Student: A proline sits between an aspartate and a threonine in a loop of our target, a DUF4829 domain-containing protein from an unclassified Allobranchiibius. What faces it?

Target: MTLAAGAGYFVPLHVPHKTVALPVTTASPTDVLNTYVRAINDRDYSTANALLLGGTGLENHGWFDAPSIKHLKVTHVTGPYSGARDPTSSVTDYKQVVEVDTEAHFDHWPGGNDGQKMWSYYLARNANTQPWRVVAQGQA

Starting minibinder: MSEAERAKEEYKRLAKSGDMDALARWAEENPDAFRAALRELYPDQRDARESLIALVRAFAAAEDPDVRELLKERIIRLIRFLDRQ

This is the structural model for those sequences.
């Protein structure tokens, strides 16, 4: 028996995660968003954080405080537009931005944003050959 | 009628009009009244109320018509969401 097997450090205090495949380079903004949300809900923070280009990613959580995004519905899509035209979303350095507006129920979300929310995701890239990535998000 | 009730009625009138310039001017001139009106109408939506305040302020400050249109559409969608709650 190894020391790791005898210590509690190797018993996860959070729900086991599933591996979520990264989207293909040509995936649409909404496909990337759906993958990001699925990765969060499946506790695959490596995949979720790989789909971010800004902000603080999520870390592993215990069983009772793991964030989840339930019943996500896309309600509006704006763009592509130049990020330079958007002073409120931390997207000014990106040449192509798509705003995806959603409604969802949030549990254990950082910053106390639990409950039914309108939540906007800003997916961006600087060339048609680049994948879309989440660069900002929040209450609309 | 109380000051909060007057603020609530003025906000509702301006939001229903669709005149975001008028809403933004009123909010800029009456920031405490604007906040009080939102708190009364949308008591369980603190984060959305703060987002609406920030959006209206950004709209008031924007000079570029394309930026103003982007912000106006966000304000309208957020008000519509809030009114469903």

Tutor: Binder helix 5 runs across that proline, target P87, and the neighbouring strands, while binder helix 4 reaches target Q139. All structures and outcomes here are computed, with nothing measured in a laboratory.

Student: What does L55H/D66E/R74Y do to the binder?

Tutor: It is predicted to bind much more weakly, with no reliable pose. Binder R74 normally forms salt bridges with target D86 and E99 and hydrogen bonds with Y81, T88 and S89. Tyrosine lacks its charge, a plausible cause, though the edits cannot be separated.

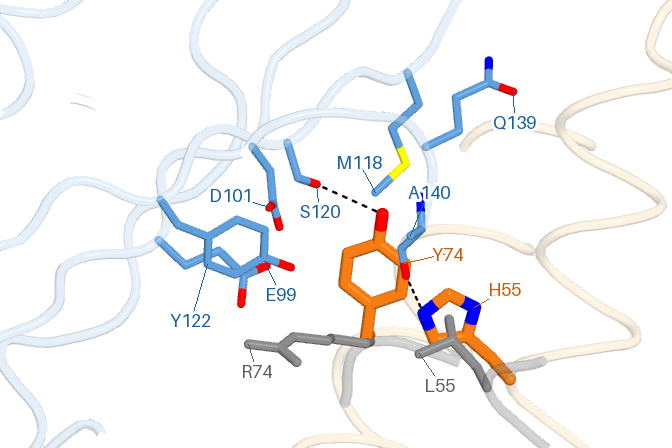
R74Y and L55H near target E99, Y122 and A140, with old side chains gray, new ones orange and target residues blue. In every panel, a dashed line is a polar contact in that particular model; the text follows the consensus of the predictions, so the two can differ.

Student: And A48V/L55Y/F81E?

Tutor: Predicted binding is again far weaker, and the placement uncertain. Originally, binder A48 touches target Q139, L55 grazes T88 and A140, and F81 rests on E103, K117 and M118. Glutamate might be repelled by E103, but any of these edits could be responsible.

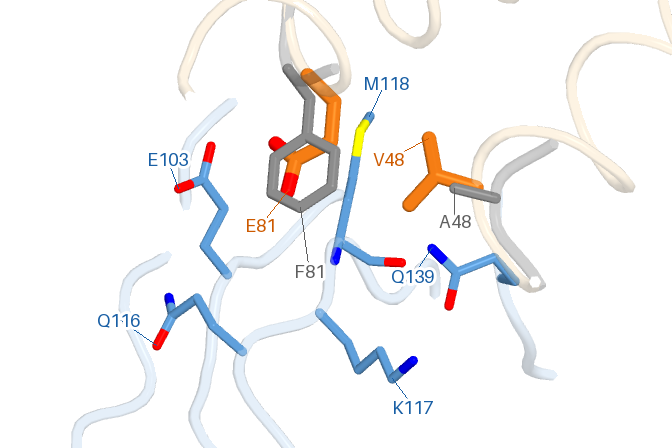
F81E and A48V, overlaid on the earlier pose, near target E103, M118 and Q139.

Student: How about V67A, in helix 5?

Tutor: This mutant is predicted to bind more tightly and becomes the current lead. Alanine gives up valine's contact with target R85 but keeps P87, which binder L71 now also touches. Alanine suits helices better than valine, which may help.

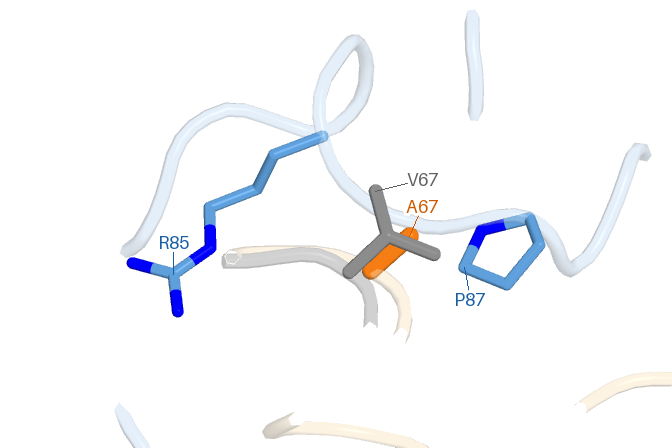
V67A beside target R85 and P87.

Student: Further along that helix, R77Y?

Tutor: The prediction is weaker binding. Tyrosine keeps the packing and hydrogen bond with target H76 but loses arginine's salt bridges to E99 and D101, suggesting that these acids want a positive partner.

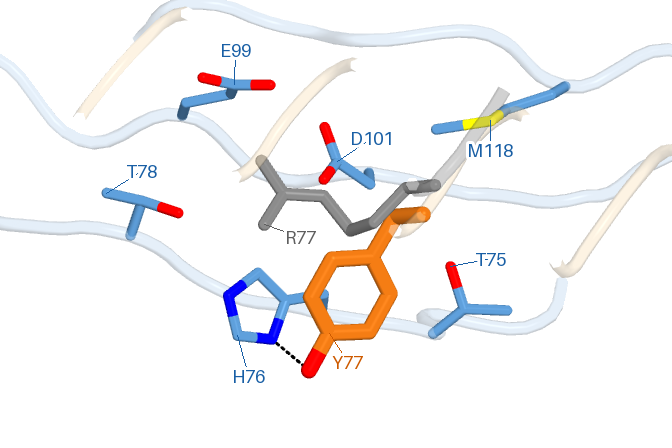
R77Y near target H76, E99 and D101.

Student: What if the new alanine grows, with A67L?

Tutor: Predicted binding stays about the same, so we keep alanine. Leucine still touches target P87, while binder L71 loses that contact and R74 gains a hydrogen bond to target S89. Small size alone seems not to explain alanine's earlier gain.

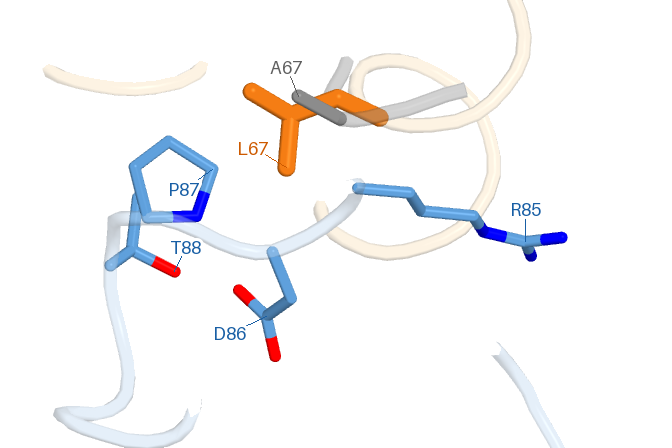
A67L beside target R85, P87 and T88.

Student: And L55D, in helix 4?

Tutor: It is expected to bind far more weakly. Both side chains only brush target A140, so the contacts don't explain it. Leucine may support the binder's own packing in a way a short, charged residue cannot.

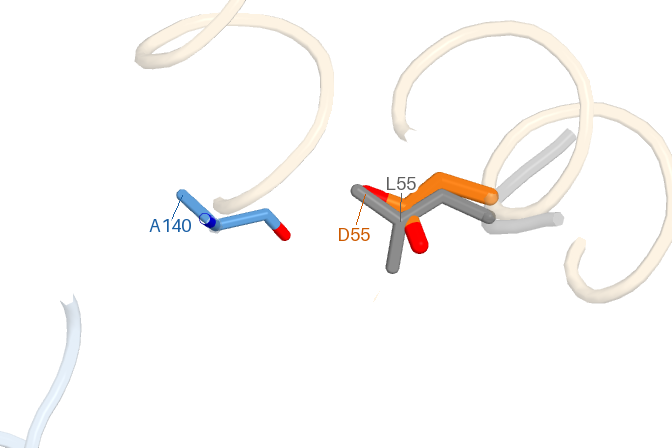
L55D near target A140.

Student: What happens with L71V?

Tutor: Tighter binding is predicted, making this the current lead. Valine keeps the contact with target P87, binder L55 settles against T88, and binder D47 leaves Q139. The shorter side chain may let the target loop sit closer to helix 4.

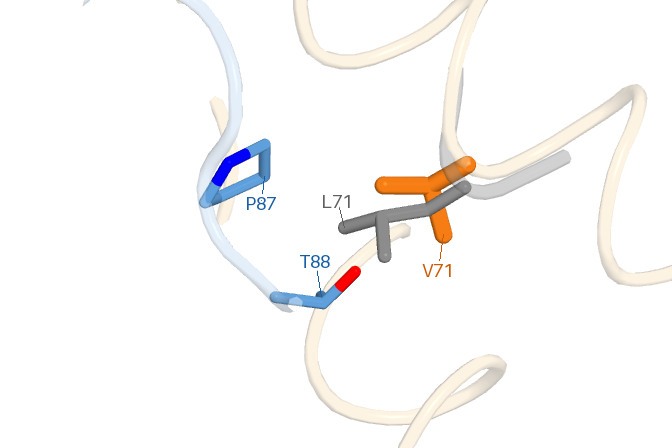
L71V beside target P87 and T88.

Student: What about R77P?

Tutor: Modelled binding becomes much weaker. Proline touches target H76 and M118 but loses the H76 hydrogen bond and the salt bridges to E99 and D101. It probably also distorts helix 5, and new contacts elsewhere do not compensate.

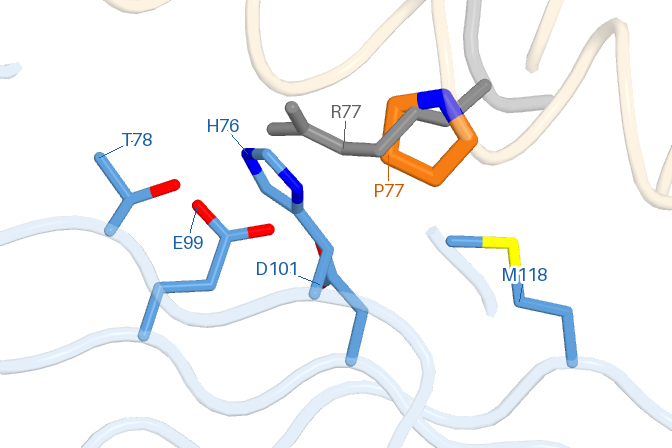
R77P near target H76, E99, D101 and M118.

Student: How does L55V fare?

Tutor: It is predicted to bind much more weakly. Leucine's packing against target T88 gives way to a faint touch on A140, and binder R77 loses its hydrogen bond to H76. Being nonpolar seems insufficient here; leucine's length and shape may matter too.

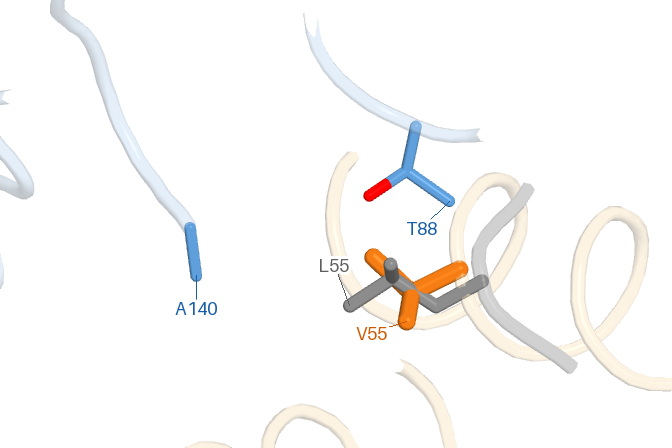
L55V near target T88 and A140.

Student: And R74Y/R77I/Q85A together?

Tutor: Far weaker binding is predicted, without a dependable pose. Binder Q85 only skimmed target Q116, whereas the arginines paired with D86, E99 and D101. Leaving that acidic patch without partners is the likely cause, though no edit is isolated.

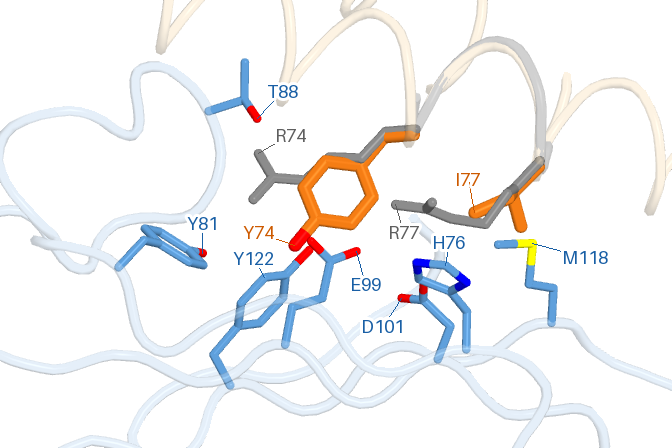
R74Y and R77I, overlaid on the earlier pose, near target H76, Y81, E99 and D101.

Student: What does L70R do?

Tutor: The mutant is expected to bind much more weakly. Leucine lies against target Y81 and D86; arginine keeps only Y81, and binder R74 stops packing against E99. Despite the nearby acids, this spot appears to prefer a nonpolar side chain.

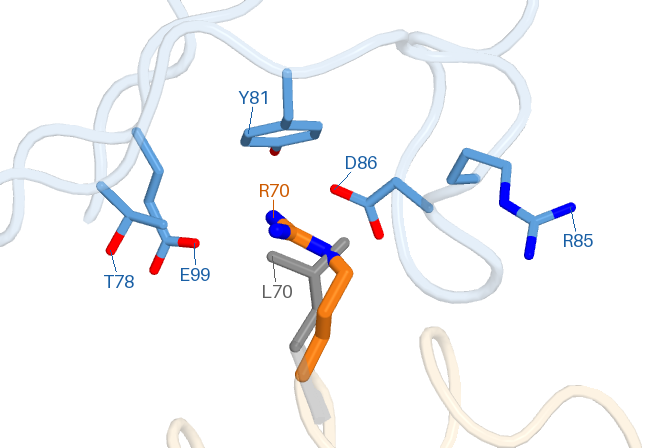
L70R near target Y81, D86 and E99.

Student: And K12R, in helix 1?

Tutor: Predicted binding hardly changes. Neither residue makes lasting contact with the target, and the charge is conserved. Binder F81 loses a contact with target Q116, at no evident cost.

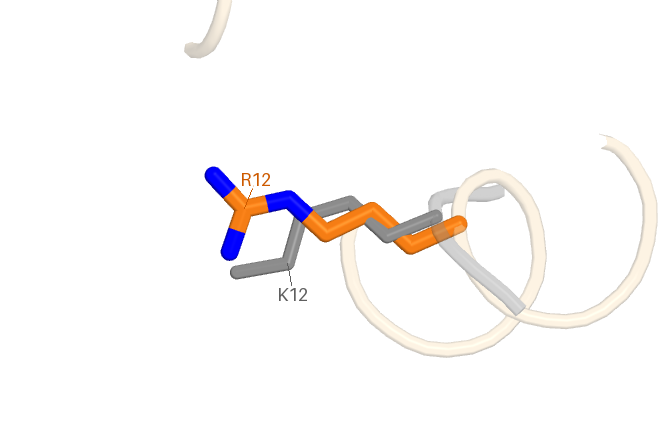
K12R, with no target residue close enough to draw.

Student: What about Q45A/D66P/F81Y?

Tutor: It is predicted to bind about as well as the current lead, which stays. Alanine drops a faint contact with target Q116, and proline touches R85 without aspartate's salt bridge. Tyrosine loses Q116 but still covers E103, K117 and M118, so another aromatic ring seems acceptable.

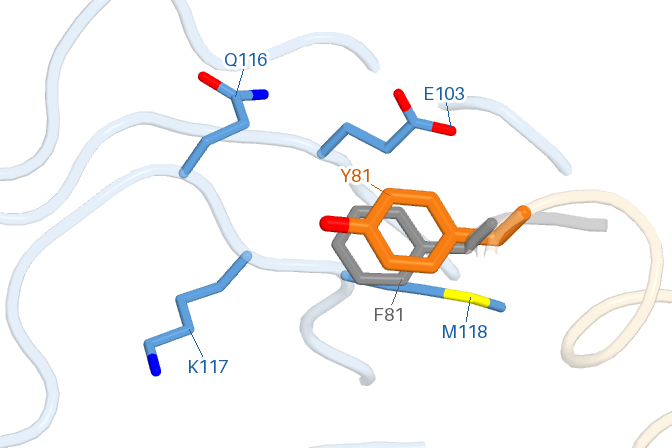
F81Y against target E103, Q116, K117 and M118.

Student: How does A48Q compare?

Tutor: It is predicted to bind more weakly. Alanine's packing against target Q139 becomes a hydrogen bond from glutamine. That bond may not repay the cost of confining a flexible polar side chain and stripping away its water.

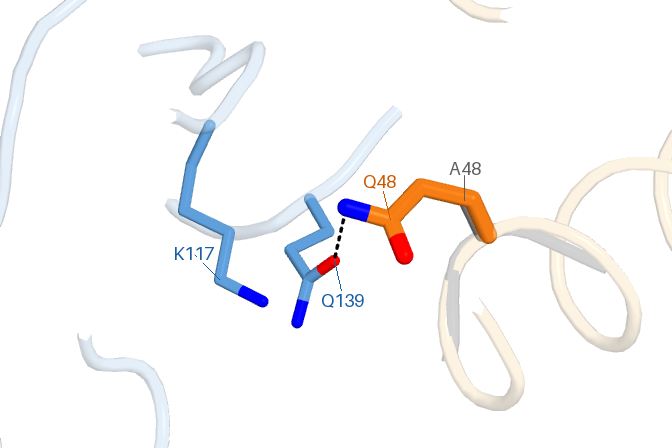
A48Q near target K117 and Q139.

Student: And R74K?

Tutor: Binding weakens in the prediction. Lysine keeps the salt bridge to target D86 and forms hydrogen bonds with T88, S89 and Y122, but loses E99 and Y81. Charge alone seems insufficient: arginine's broad guanidinium group can span both acids.

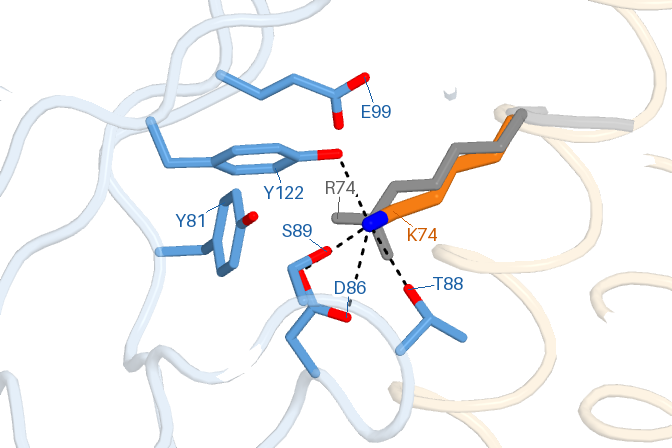
R74K among target Y81, D86, T88, S89, E99 and Y122.

Student: What comes of L55M/D66L/F81M?

Tutor: Much weaker binding is expected. Binder M55 only grazes target T88 and A140, L66 touches Y81 and R85 without a salt bridge, and M81 keeps M118 and gains Q139 but leaves E103, Q116 and K117. Binder R77 also loses target H76. The blame cannot be assigned to one edit.

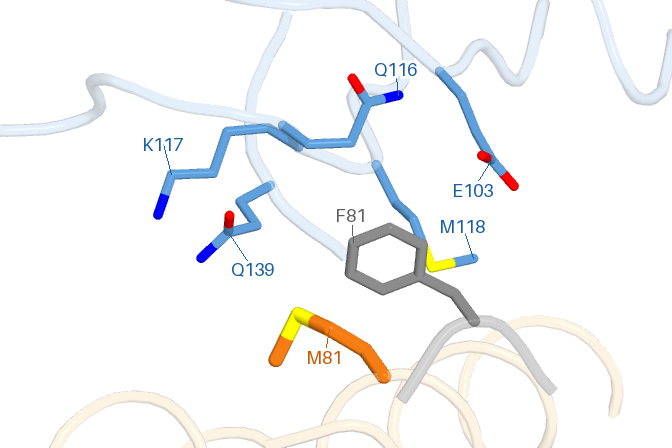
F81M near target E103, K117, M118 and Q139.

Student: And D47G/S51G/A54K, all in helix 4?

Tutor: This mutant is predicted to bind more tightly and takes over as the current lead. Binder A54 had no lasting target contact, while lysine hydrogen-bonds to the backbone of T88 and A140. G47 gives up aspartate's hydrogen bond to target N113, and G51, like serine, scarcely touches the target. Binder Q45 gains a bond to the Q116 backbone, and L55 now rests on A140. The glycines may permit a closer approach, but credit belongs to the set.

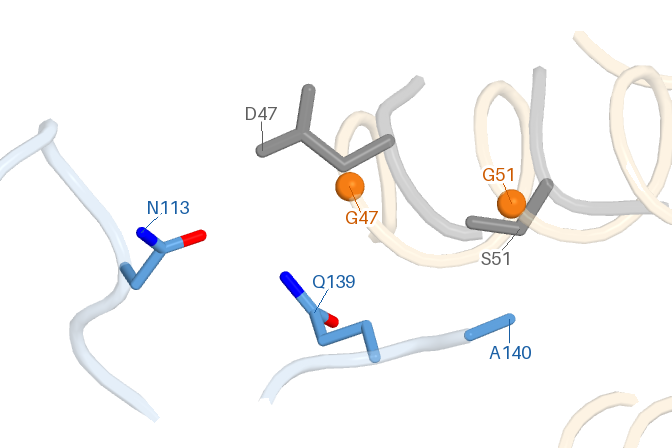
S51G and D47G near target N113, Q139 and A140.

Student: What about D66E alone?

Tutor: Predicted binding is essentially level, so aspartate stays. Either acid lies against target R85 and forms a salt bridge with it, so the extra length seems easily accommodated.

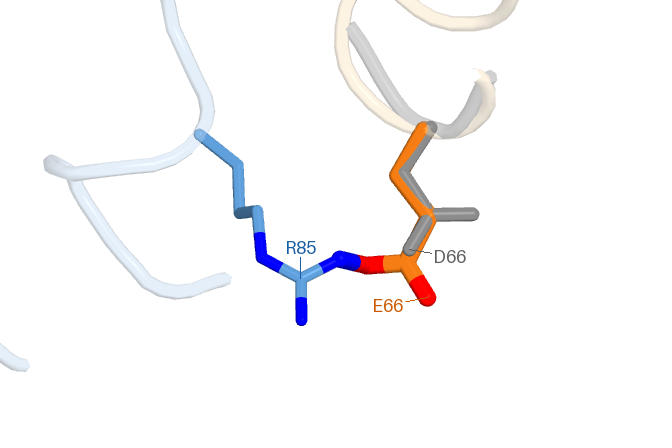
D66E beside target R85.

Student: And R84E?

Tutor: It too is predicted to bind about the same and is not kept. The salt bridge with target E103 gives way to neighbouring negative charges. Near the helix end, water may screen the pair, making it less important than it looks.

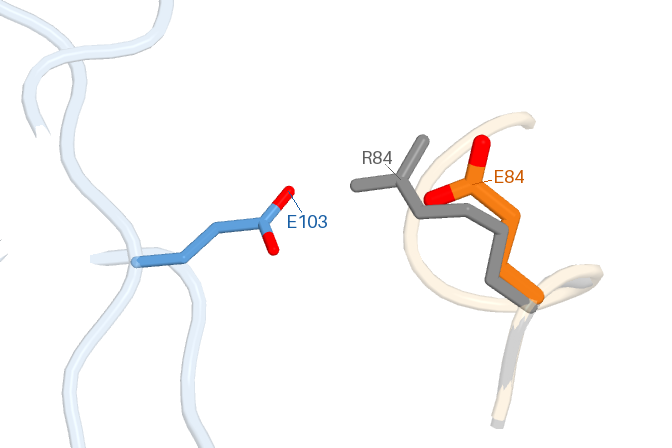
R84E beside target E103.

Student: Which design comes out best overall?

Tutor: The one carrying D47G/S51G/A54K/V67A/L71V. It is predicted to bind much more tightly than the start, with a confidently modelled interface.

Final minibinder: MSEAERAKEEYKRLAKSGDMDALARWAEENPDAFRAALRELYPDQRGAREGLIKLVRAFAAAEDPDARELVKERIIRLIRFLDRQ

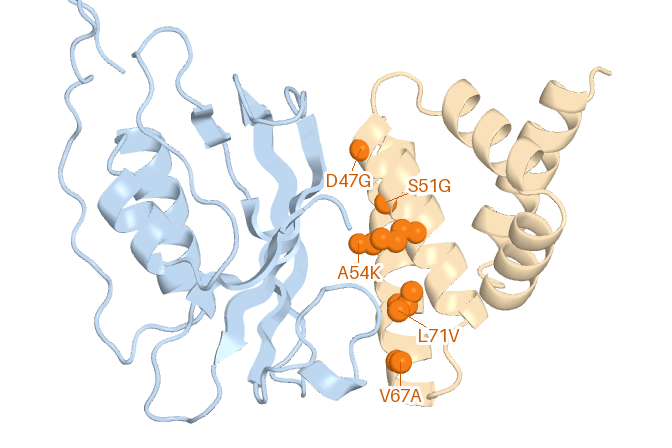
The final complex, with the target pale blue, the binder pale orange and side chains changed from the start as orange spheres.

Student: So what does this target want from a binder?

Tutor: The predictions favor arginines at binder positions 74 and 77, serving target D86, E99 and D101. Around them they favor nonpolar packing: L70 against target Y81, L55 against T88 and A140, and A67 and V71 against P87, though leucine also serves at 67. An aromatic ring at binder 81 appears to suit the patch around target M118.

In helix 4, they favor alanine at 48 and the combination of G47, G51 and K54, with the lysine reaching target backbone. The salt bridges from binder 66 and 84 look dispensable. The predictions argue against replacing either central arginine, shortening L55, placing a charge at 55 or 70, or putting glutamine at 48.